The target is the HicB-like antitoxin of toxin-antitoxin system domain-containing protein from Enterobacterales.

Target sequence: MLYPAFIEIDTDGTASGWFPDVDGCIFAGKDIDEACADAASAIRAHFEALVENELKIPAPKPMQEHIIANAAEYTGGQWAVINVDGNQVN

Starting nanobody, numbered sequentially: EVQLVESGGGLVQPGGSLRLSCAASGYTISDYIVGWYRQAPGKGREFVAAIFRLGGTQYADSVKGRFTISRDNSKNTVYLQMNSLRAEDTAVYYCAAREFTAVGEYYWGQGTQVTVSS

Predicted starting complex, target first:
Amino acid sequence: MLYPAFIEIDTDGTASGWFPDVDGCIFAGKDIDEACADAASAIRAHFEALVENELKIPAPKPMQEHIIANAAEYTGGQWAVINVDGNQVN
Amino acid sequence: EVQLVESGGGLVQPGGSLRLSCAASGYTISDYIVGWYRQAPGKGREFVAAIFRLGGTQYADSVKGRFTISRDNSKNTVYLQMNSLRAEDTAVYYCAAREFTAVGEYYWGQGTQVTVSS
Repeated sequence: MLYPAFIEIDTDGTASGWFPDVDGCIFAGKDIDEACADAASAIRAHFEALVENELKIPAPKPMQEHIIANAAEYTGGQWAVINVDGNQVN
Repeated sequence: EVQLVESGGGLVQPGGSLRLSCAASGYTISDYIVGWYRQAPGKGREFVAAIFRLGGTQYADSVKGRFTISRDNSKNTVYLQMNSLRAEDTAVYYCAAREFTAVGEYYWGQGTQVTVSS
């Protein structure tokens, strides 16, 4: 499943972000490449914890839905799409 | 090392408001992702809200529209304004700071009790 992630990048190149569909799944890095790698690791670990506690995995919404609902929140940064689970194998 | 001190907890009636403060020492608060988490008795720790480097915010669905996280860099403090409080908001609230690195270290405060009861 594909989850949109929103990333803020400061003038010194540090990056941090969150997944609008996944409460509390936070990631960061010294640059955007490190932050994207951390995002992939963080969401996987987050979902593993949800499953371990018998909680539901939140479904992703299309990136455009988040932008339309709160355009002011999602300005000045970058979007990435993070693939979770093995659906891309097939 | 970052030290975080929460304050502002207390007893409040349903529908009331509280403002929590998370004061940082040893480091500049704006160099971290700062969040609020809460833990009710017998339950796991739950995400409440976070504020990011450029001021972006995320809220748990259960508090969205009622709680507001903010940062005052001149006071090196992050706040959580809690409005329209409900009994289910009763918990120990923890401030946490996370470094801007992959797999960043988390620093936790000692917590402040919020009790919503008539």

Every structure and binding outcome here is a prediction, with no experimental measurement behind it.

Q: Our first candidate makes the binder edits F52Y, R53L and G56S. Phe52 rests against target Ser16, Gly17, Trp18 and Ile26, Arg53 forms salt bridges with target Asp10 and Asp12, and Gly56's backbone hydrogen-bonds to target Glu8. Does the binder become less sticky?

A: Yes, it is predicted to be far less sticky. No reliable bound arrangement emerges, so we cannot single out an edit.

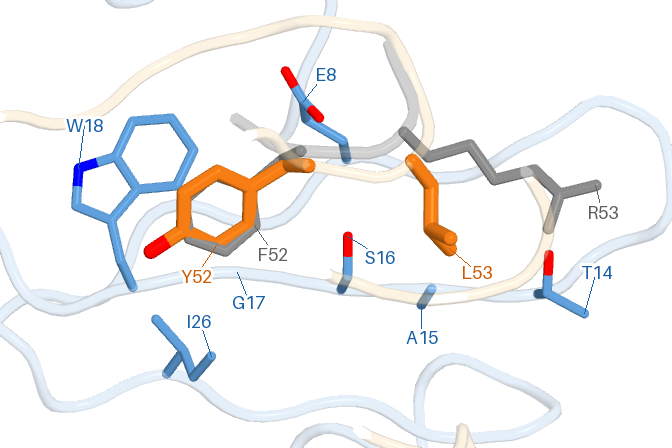
F52Y and R53L near target Glu8, Ser16, Trp18 and Ile26, with old side chains gray, new ones orange and target residues blue. Each close-up shows one of several predicted models, with close polar atoms joined by dashes; the text follows the consensus of the predictions, so the two can differ.

Q: Now take R53Y, Q58Y and Y106F. Arg53 pairs with target Asp10 and Asp12, while Tyr106 grazes target Ile26. Gln58 touches target Trp18 and Asp23 and hydrogen-bonds to the target backbone at Phe19, Val22 and Gly24. Is this an improvement or a regression over the starting design, our baseline?

A: A large predicted regression, again without a dependable structure. Losing the salt bridges and hydrogen bonds is a plausible cause.

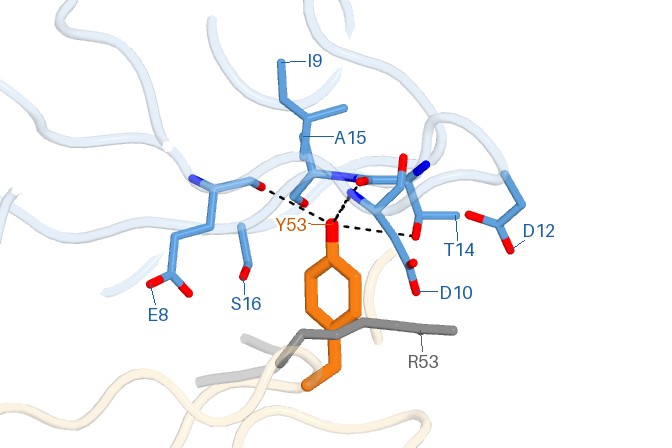
R53Y near target Asp10, Asp12 and Thr14.

Q: Binder Leu54 lies against target Glu8 and Asp10, its backbone hydrogen-bonded to Glu8. Should we worry that L54F might wreck binding?

A: Yes, binding is predicted to worsen. Phe54 keeps that bond but trades target Asp10 for Ile9, and binder Phe52 loses target Ser16. The ring may nudge this loop, CDR2, out of place.

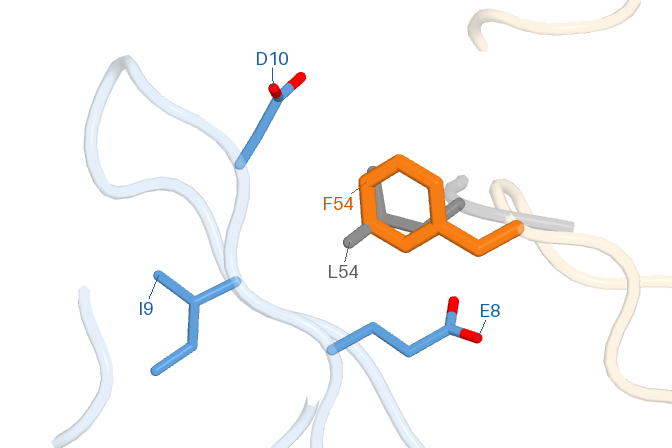
L54F beside target Glu8, Ile9 and Asp10.

Q: L54V shrinks that same leucine, while V103P replaces a valine whose backbone bonds to target Asp38. Does this candidate lose affinity?

A: No, predicted affinity is about preserved, and the baseline stays. Val54 still touches target Glu8 and Asp10, but both edited positions lose their backbone bonds. Perhaps these are dispensable, or a new contact between binder Phe100 and target Ala28 compensates.

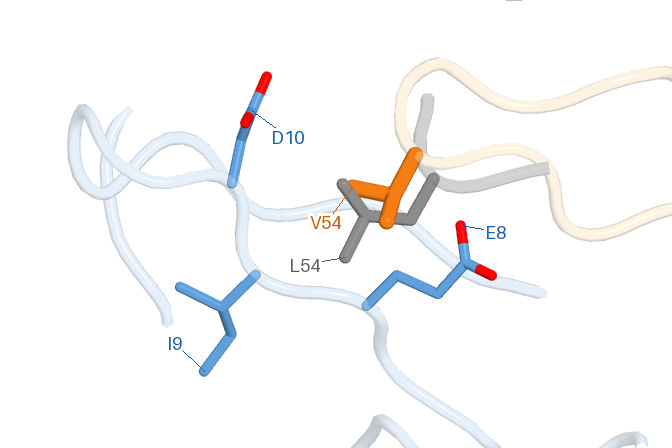
L54V beside target Glu8, Ile9 and Asp10.

Q: R53K changes the binder's partner for target Asp10 and Asp12. Does it gain or lose affinity against the baseline?

A: It gains predicted affinity and becomes the baseline. Lys53 keeps both salt bridges and adds a hydrogen bond to target Thr14, which likely outweighs the bond lost between binder Val103 and target Asp38.

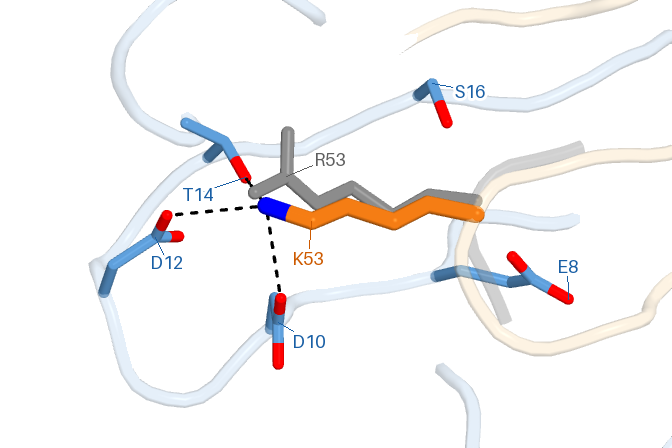
R53K among target Asp10, Asp12 and Thr14.

Q: Binder Phe52 covers target Ser16, Gly17, Trp18 and Ile26. Can we order F52M without worrying about losing binding?

A: No, binding is expected to drop. Met52 holds only target Trp18, and binder Gln58 loses its bond to target Gly24. In this setting, the flexible chain seems to cover the patch less well than the ring.

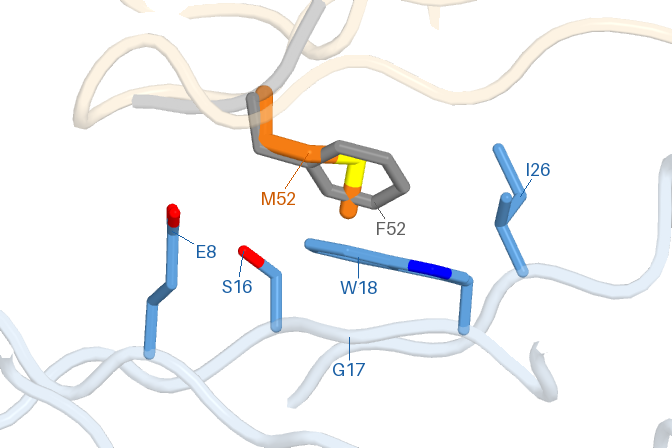
F52M facing target Ser16, Gly17, Trp18 and Ile26.

Q: Binder Ile33 touches target Ser16 and Ile26. Binder Arg98 bonds to the backbone of target Ile26 and forms a salt bridge with target Asp38. With I33L and R98I, does the binder become less sticky?

A: Yes, less sticky in the prediction. Leu33 keeps only target Ile26, and Ile98 merely brushes the surface. Losing arginine's polar bonds probably matters, though the edits are not separated.

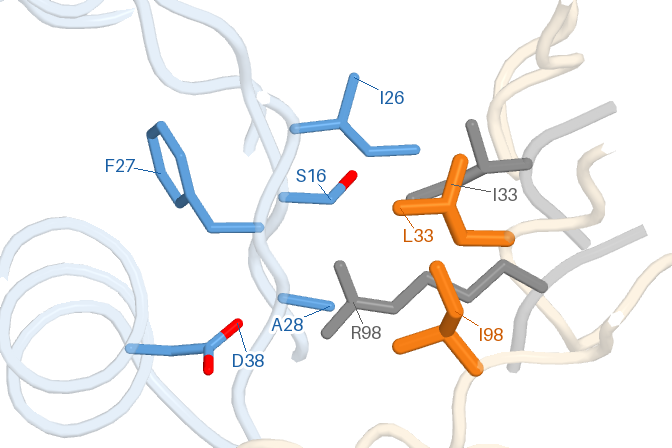
I33L and R98I near target Ser16, Ile26 and Asp38.

Q: Consider L54M, R98L and A102G. Leu54 meets target Glu8 and Asp10, Arg98 holds target Ile26 and Asp38, and Ala102 nestles against target Glu34 and Asp38. Improvement or regression?

A: A large computed regression. Met54 retains leucine's contacts, but Leu98 only grazes target Ile26 and Gly102 has no lasting contact. That suggests the damage lies in CDR3's grip on the target's acidic helix.

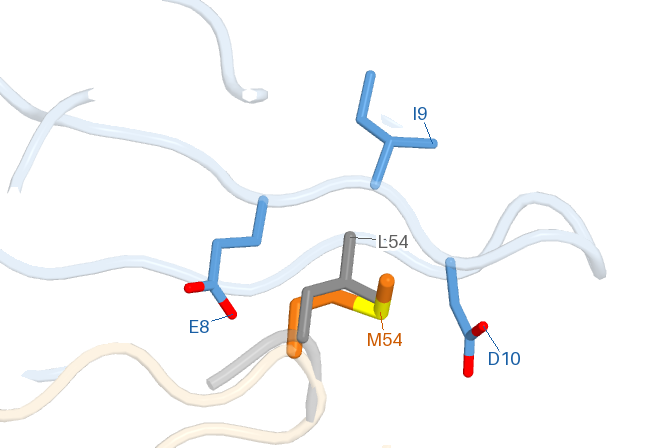
L54M beside target Glu8, Ile9 and Asp10.

Q: F52M and F100I replace two rings, Phe52 on the patch around target Trp18, and Phe100 on target Thr14 and Ser16. Should we fear for binding?

A: No, predicted binding is about unchanged, and the baseline stands. Met52 touches target Trp18 and Ile26, and Ile100 touches target Thr14. Since F52M alone does worse, F100I may offset its cost.

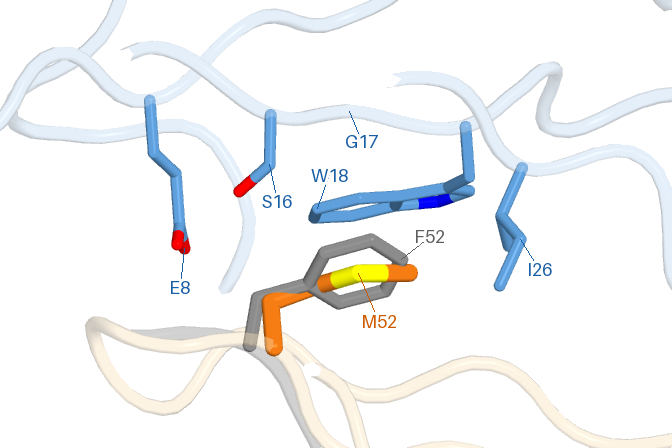
F52M near target Trp18 and Ile26.

Q: Next come L54V, R98K and V103T. Leu54 contacts target Glu8 and Asp10, Arg98 bonds to target Ile26 and Asp38, and Val103 now has no steady partner. Is affinity lost?

A: Yes, modelled affinity is lost. Lys98 leans on target Ile26 and Phe27 but makes neither of arginine's bonds, Val54 loses its backbone bond, and Thr103 finds no partner. Positive charge alone may not suffice at position 98.

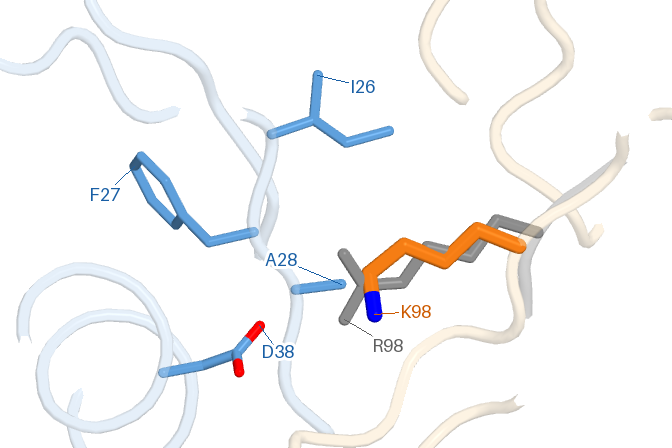
R98K near target Ile26, Phe27 and Asp38.

Q: L54K, F100I and V103K replace the leucine on target Glu8 and Asp10, the ring on target Thr14 and Ser16, and the idle valine. Does this candidate gain or lose affinity?

A: It gains predicted affinity, and all three edits join the baseline. Lys54 keeps leucine's contacts, Ile100 meets target Thr14 and Ala28, and Lys103's backbone bonds to target Asp38. The lysines plausibly suit their acidic surroundings, although neither forms a salt bridge.

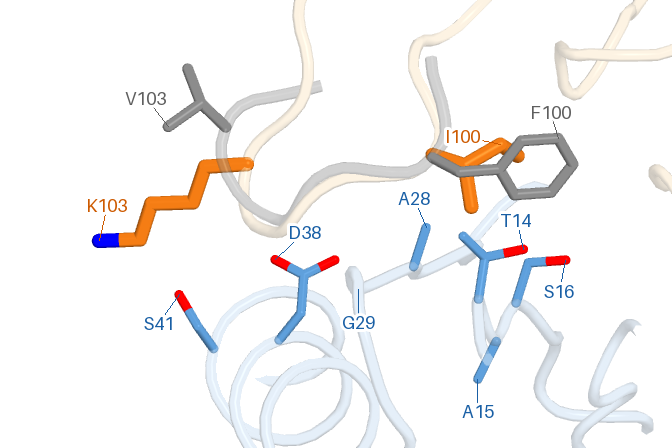
F100I and V103K near target Thr14, Ala28 and Asp38.

Q: Binder Gly56 bonds through its backbone to target Glu8, and binder Glu99 skims target Ala28. Can we safely order G56D with E99Q?

A: No, binding is expected to fall. Gln99 still only skims, while Asp56 touches target Trp18 but puts negative charge beside target Glu8. Repulsion may explain why binder Thr57 and Gln58 also lose hydrogen bonds.

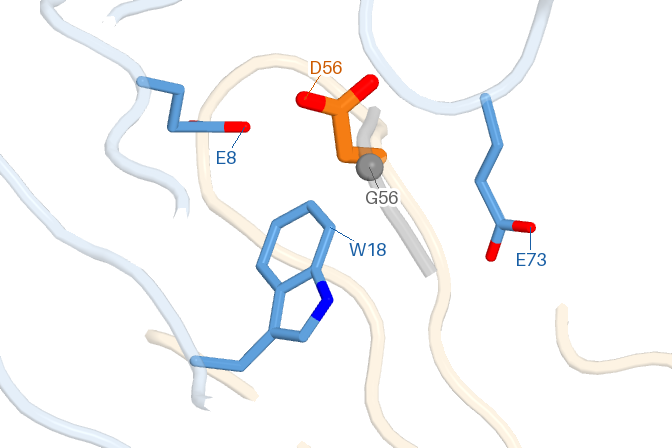
G56D among target Glu8, Trp18 and Glu73.

Q: F52Y, now alone, adds a hydroxyl to the ring covering target Ser16, Gly17, Trp18 and Ile26. Does the binder become less sticky?

A: Yes, it is computed to be less sticky. Tyr52 loses target Ser16, and binder Gln58 loses its bonds to target Phe19 and Val22. Accommodating the hydroxyl may displace the loop.

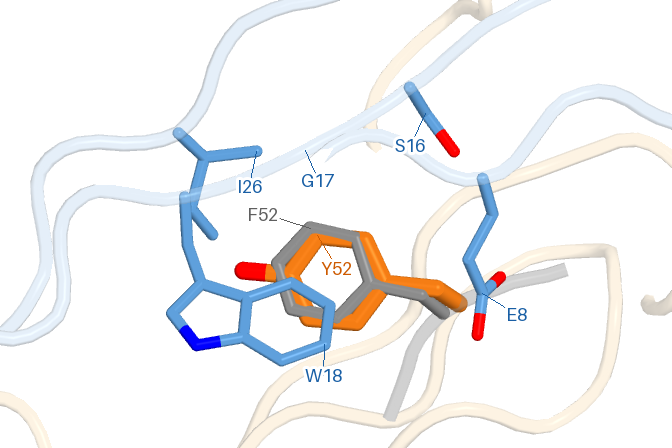
F52Y facing target Ser16, Gly17, Trp18 and Ile26.

Q: Binder Arg98 engages target Ile26, Phe27 and Asp38, and binder Lys103's backbone bonds to that same aspartate. Is R98T with K103R an improvement or a regression?

A: A large predicted regression. Arg103 forms a salt bridge with target Asp38, but Thr98 scarcely reaches target Ile26, and binder Thr101 and Ala102 lose contacts. A bridge from elsewhere apparently cannot replace everything Arg98 does.

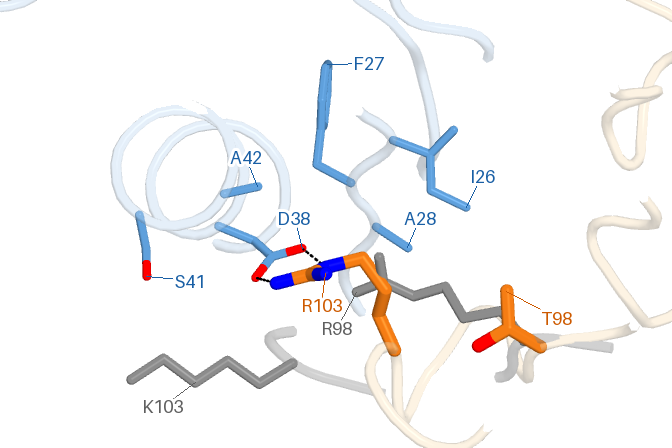
R98T and K103R near target Ile26, Phe27 and Asp38.

Q: G56F replaces the glycine bonded to target Glu8, and Y59Q a tyrosine that brushes target Asp23. Should we worry about this pair?

A: Yes, binding is predicted to worsen. Gln59 remains peripheral, while Phe56 spreads across target Phe6, Glu8, Trp18 and Glu73 through Gly76. Yet binder positions 56, 57 and 58 all lose hydrogen bonds, which the added packing seemingly cannot repay.

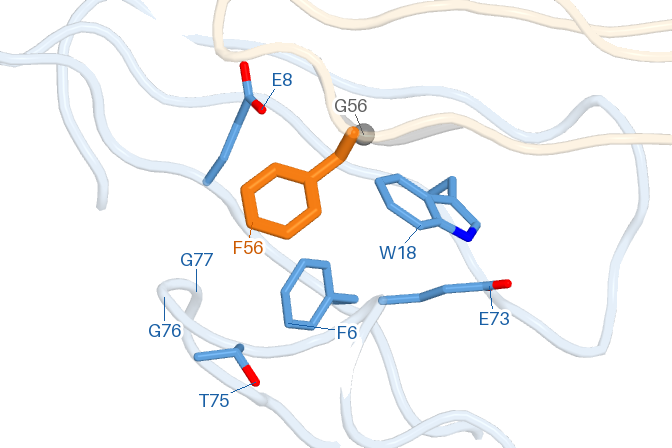
G56F among target Phe6, Glu8, Trp18 and Glu73.

Q: Binder Ile100 sits against target Thr14 and Ala28. Does the reversion I100F lose affinity?

A: Yes, predicted affinity is lost. Phe100 touches target Ser16 instead. This isolates a benefit of isoleucine, whose branched chain probably fits better between target Thr14 and Ala28.

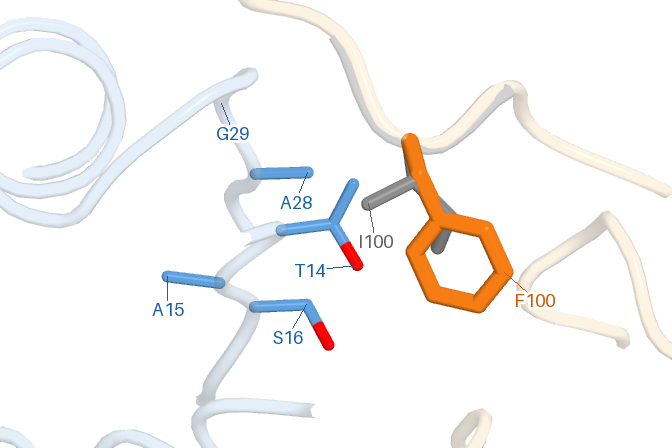
I100F near target Thr14, Ser16 and Ala28.

Q: Take Y59R, E99W and T101F. Tyr59 and Glu99 lightly touch target Asp23 and Ala28 respectively, and Thr101 rests on target Lys30. Is affinity gained or lost?

A: It is lost in the prediction. Phe101 adds target Thr14, but Arg59 stays marginal and Trp99 has no steady contact. Binder Lys53 and Lys54 stop packing against target Asp10, so the added bulk may shift the binder.

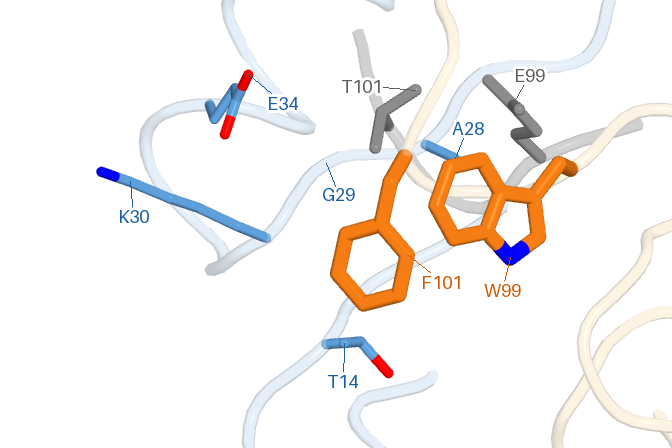
T101F and E99W near target Thr14, Ala28 and Lys30.

Q: F52S removes the ring from the patch around target Trp18, and T101S trims the threonine on target Lys30. Can we order this without losing binding?

A: No, binding is expected to drop sharply. Ser52 hydrogen-bonds to target Glu8 but leaves the patch, and Ser101 loses its contact. Serine is probably too small and polar to replace the ring.

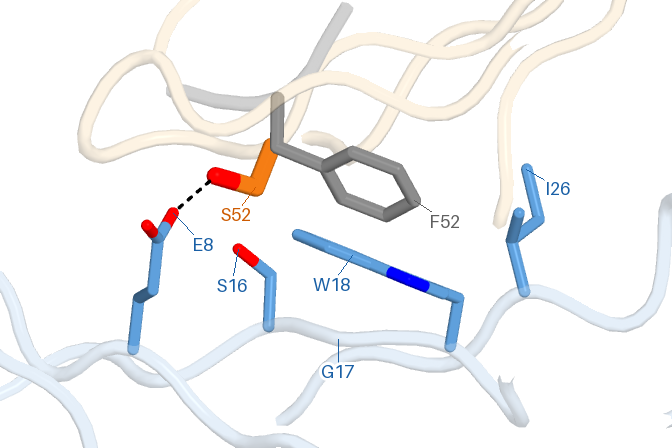
F52S near target Glu8, Trp18 and Ile26.

Q: Binder Phe52 covers target Ser16, Gly17, Trp18 and Ile26, while binder Tyr59 grazes target Asp23. With F52M and Y59A, does the binder become less sticky?

A: No, it is predicted to become stickier, and both edits are kept. Met52 now covers the whole patch, and Ala59 stays marginal. Binder Lys54 gives up its bond to target Glu8 and its contact with Asp10, but bonds to the target backbone at Ile9 and Gly76. Y59A or the edits adopted earlier may help methionine settle, but the contacts do not tell us which.

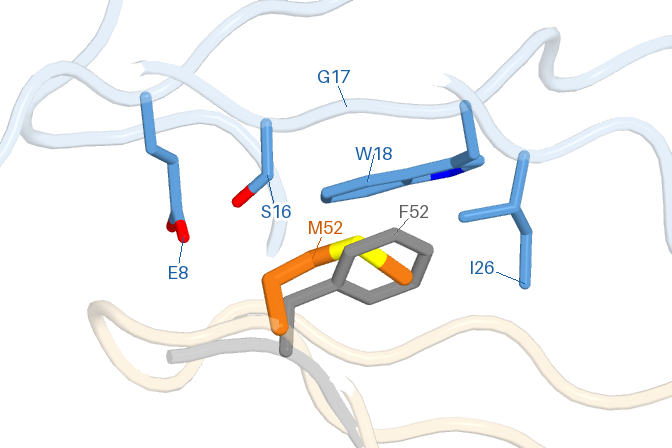
F52M against target Ser16, Gly17, Trp18 and Ile26.

That candidate is the best overall. It carries F52M, R53K, L54K, Y59A, F100I and V103K, and is predicted to bind far better than the starting nanobody.

Final sequence: EVQLVESGGGLVQPGGSLRLSCAASGYTISDYIVGWYRQAPGKGREFVAAIMKKGGTQAADSVKGRFTISRDNSKNTVYLQMNSLRAEDTAVYYCAAREITAKGEYYWGQGTQVTVSS

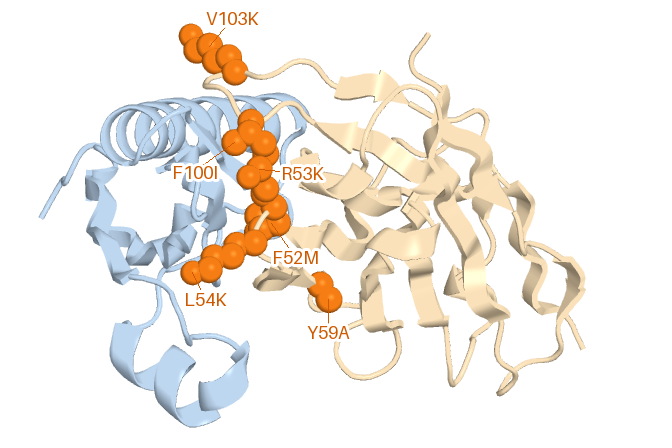
The final complex, with the target pale blue, the binder pale orange and side chains that differ from the start as orange spheres.

So what does this target want? The predictions favor a nonpolar center flanked by positive charge. Binder Ile33, Phe47 and position 52 gather around target Ile26. Position 52 also covers target Trp18 and takes phenylalanine or, in the final setting, methionine. Lysine at 53 reaches target Asp10, Asp12 and Thr14, and isoleucine outdoes phenylalanine at 100. Lysines at 54 and 103 and alanine at 59 are favored only as tested, alongside other edits.

The predictions also favor keeping the binder's hydrogen-bonding positions: Gly56 at target Glu8, Gln58 along the target's loop backbone, Arg98 between target Ile26 and Asp38, and Ala102 against target Ala28 and Glu34. They disfavor tyrosine or serine at 52, phenylalanine at 54, acid or bulk at 56, and every replacement tried for Arg98, though much of that evidence comes from combined edits.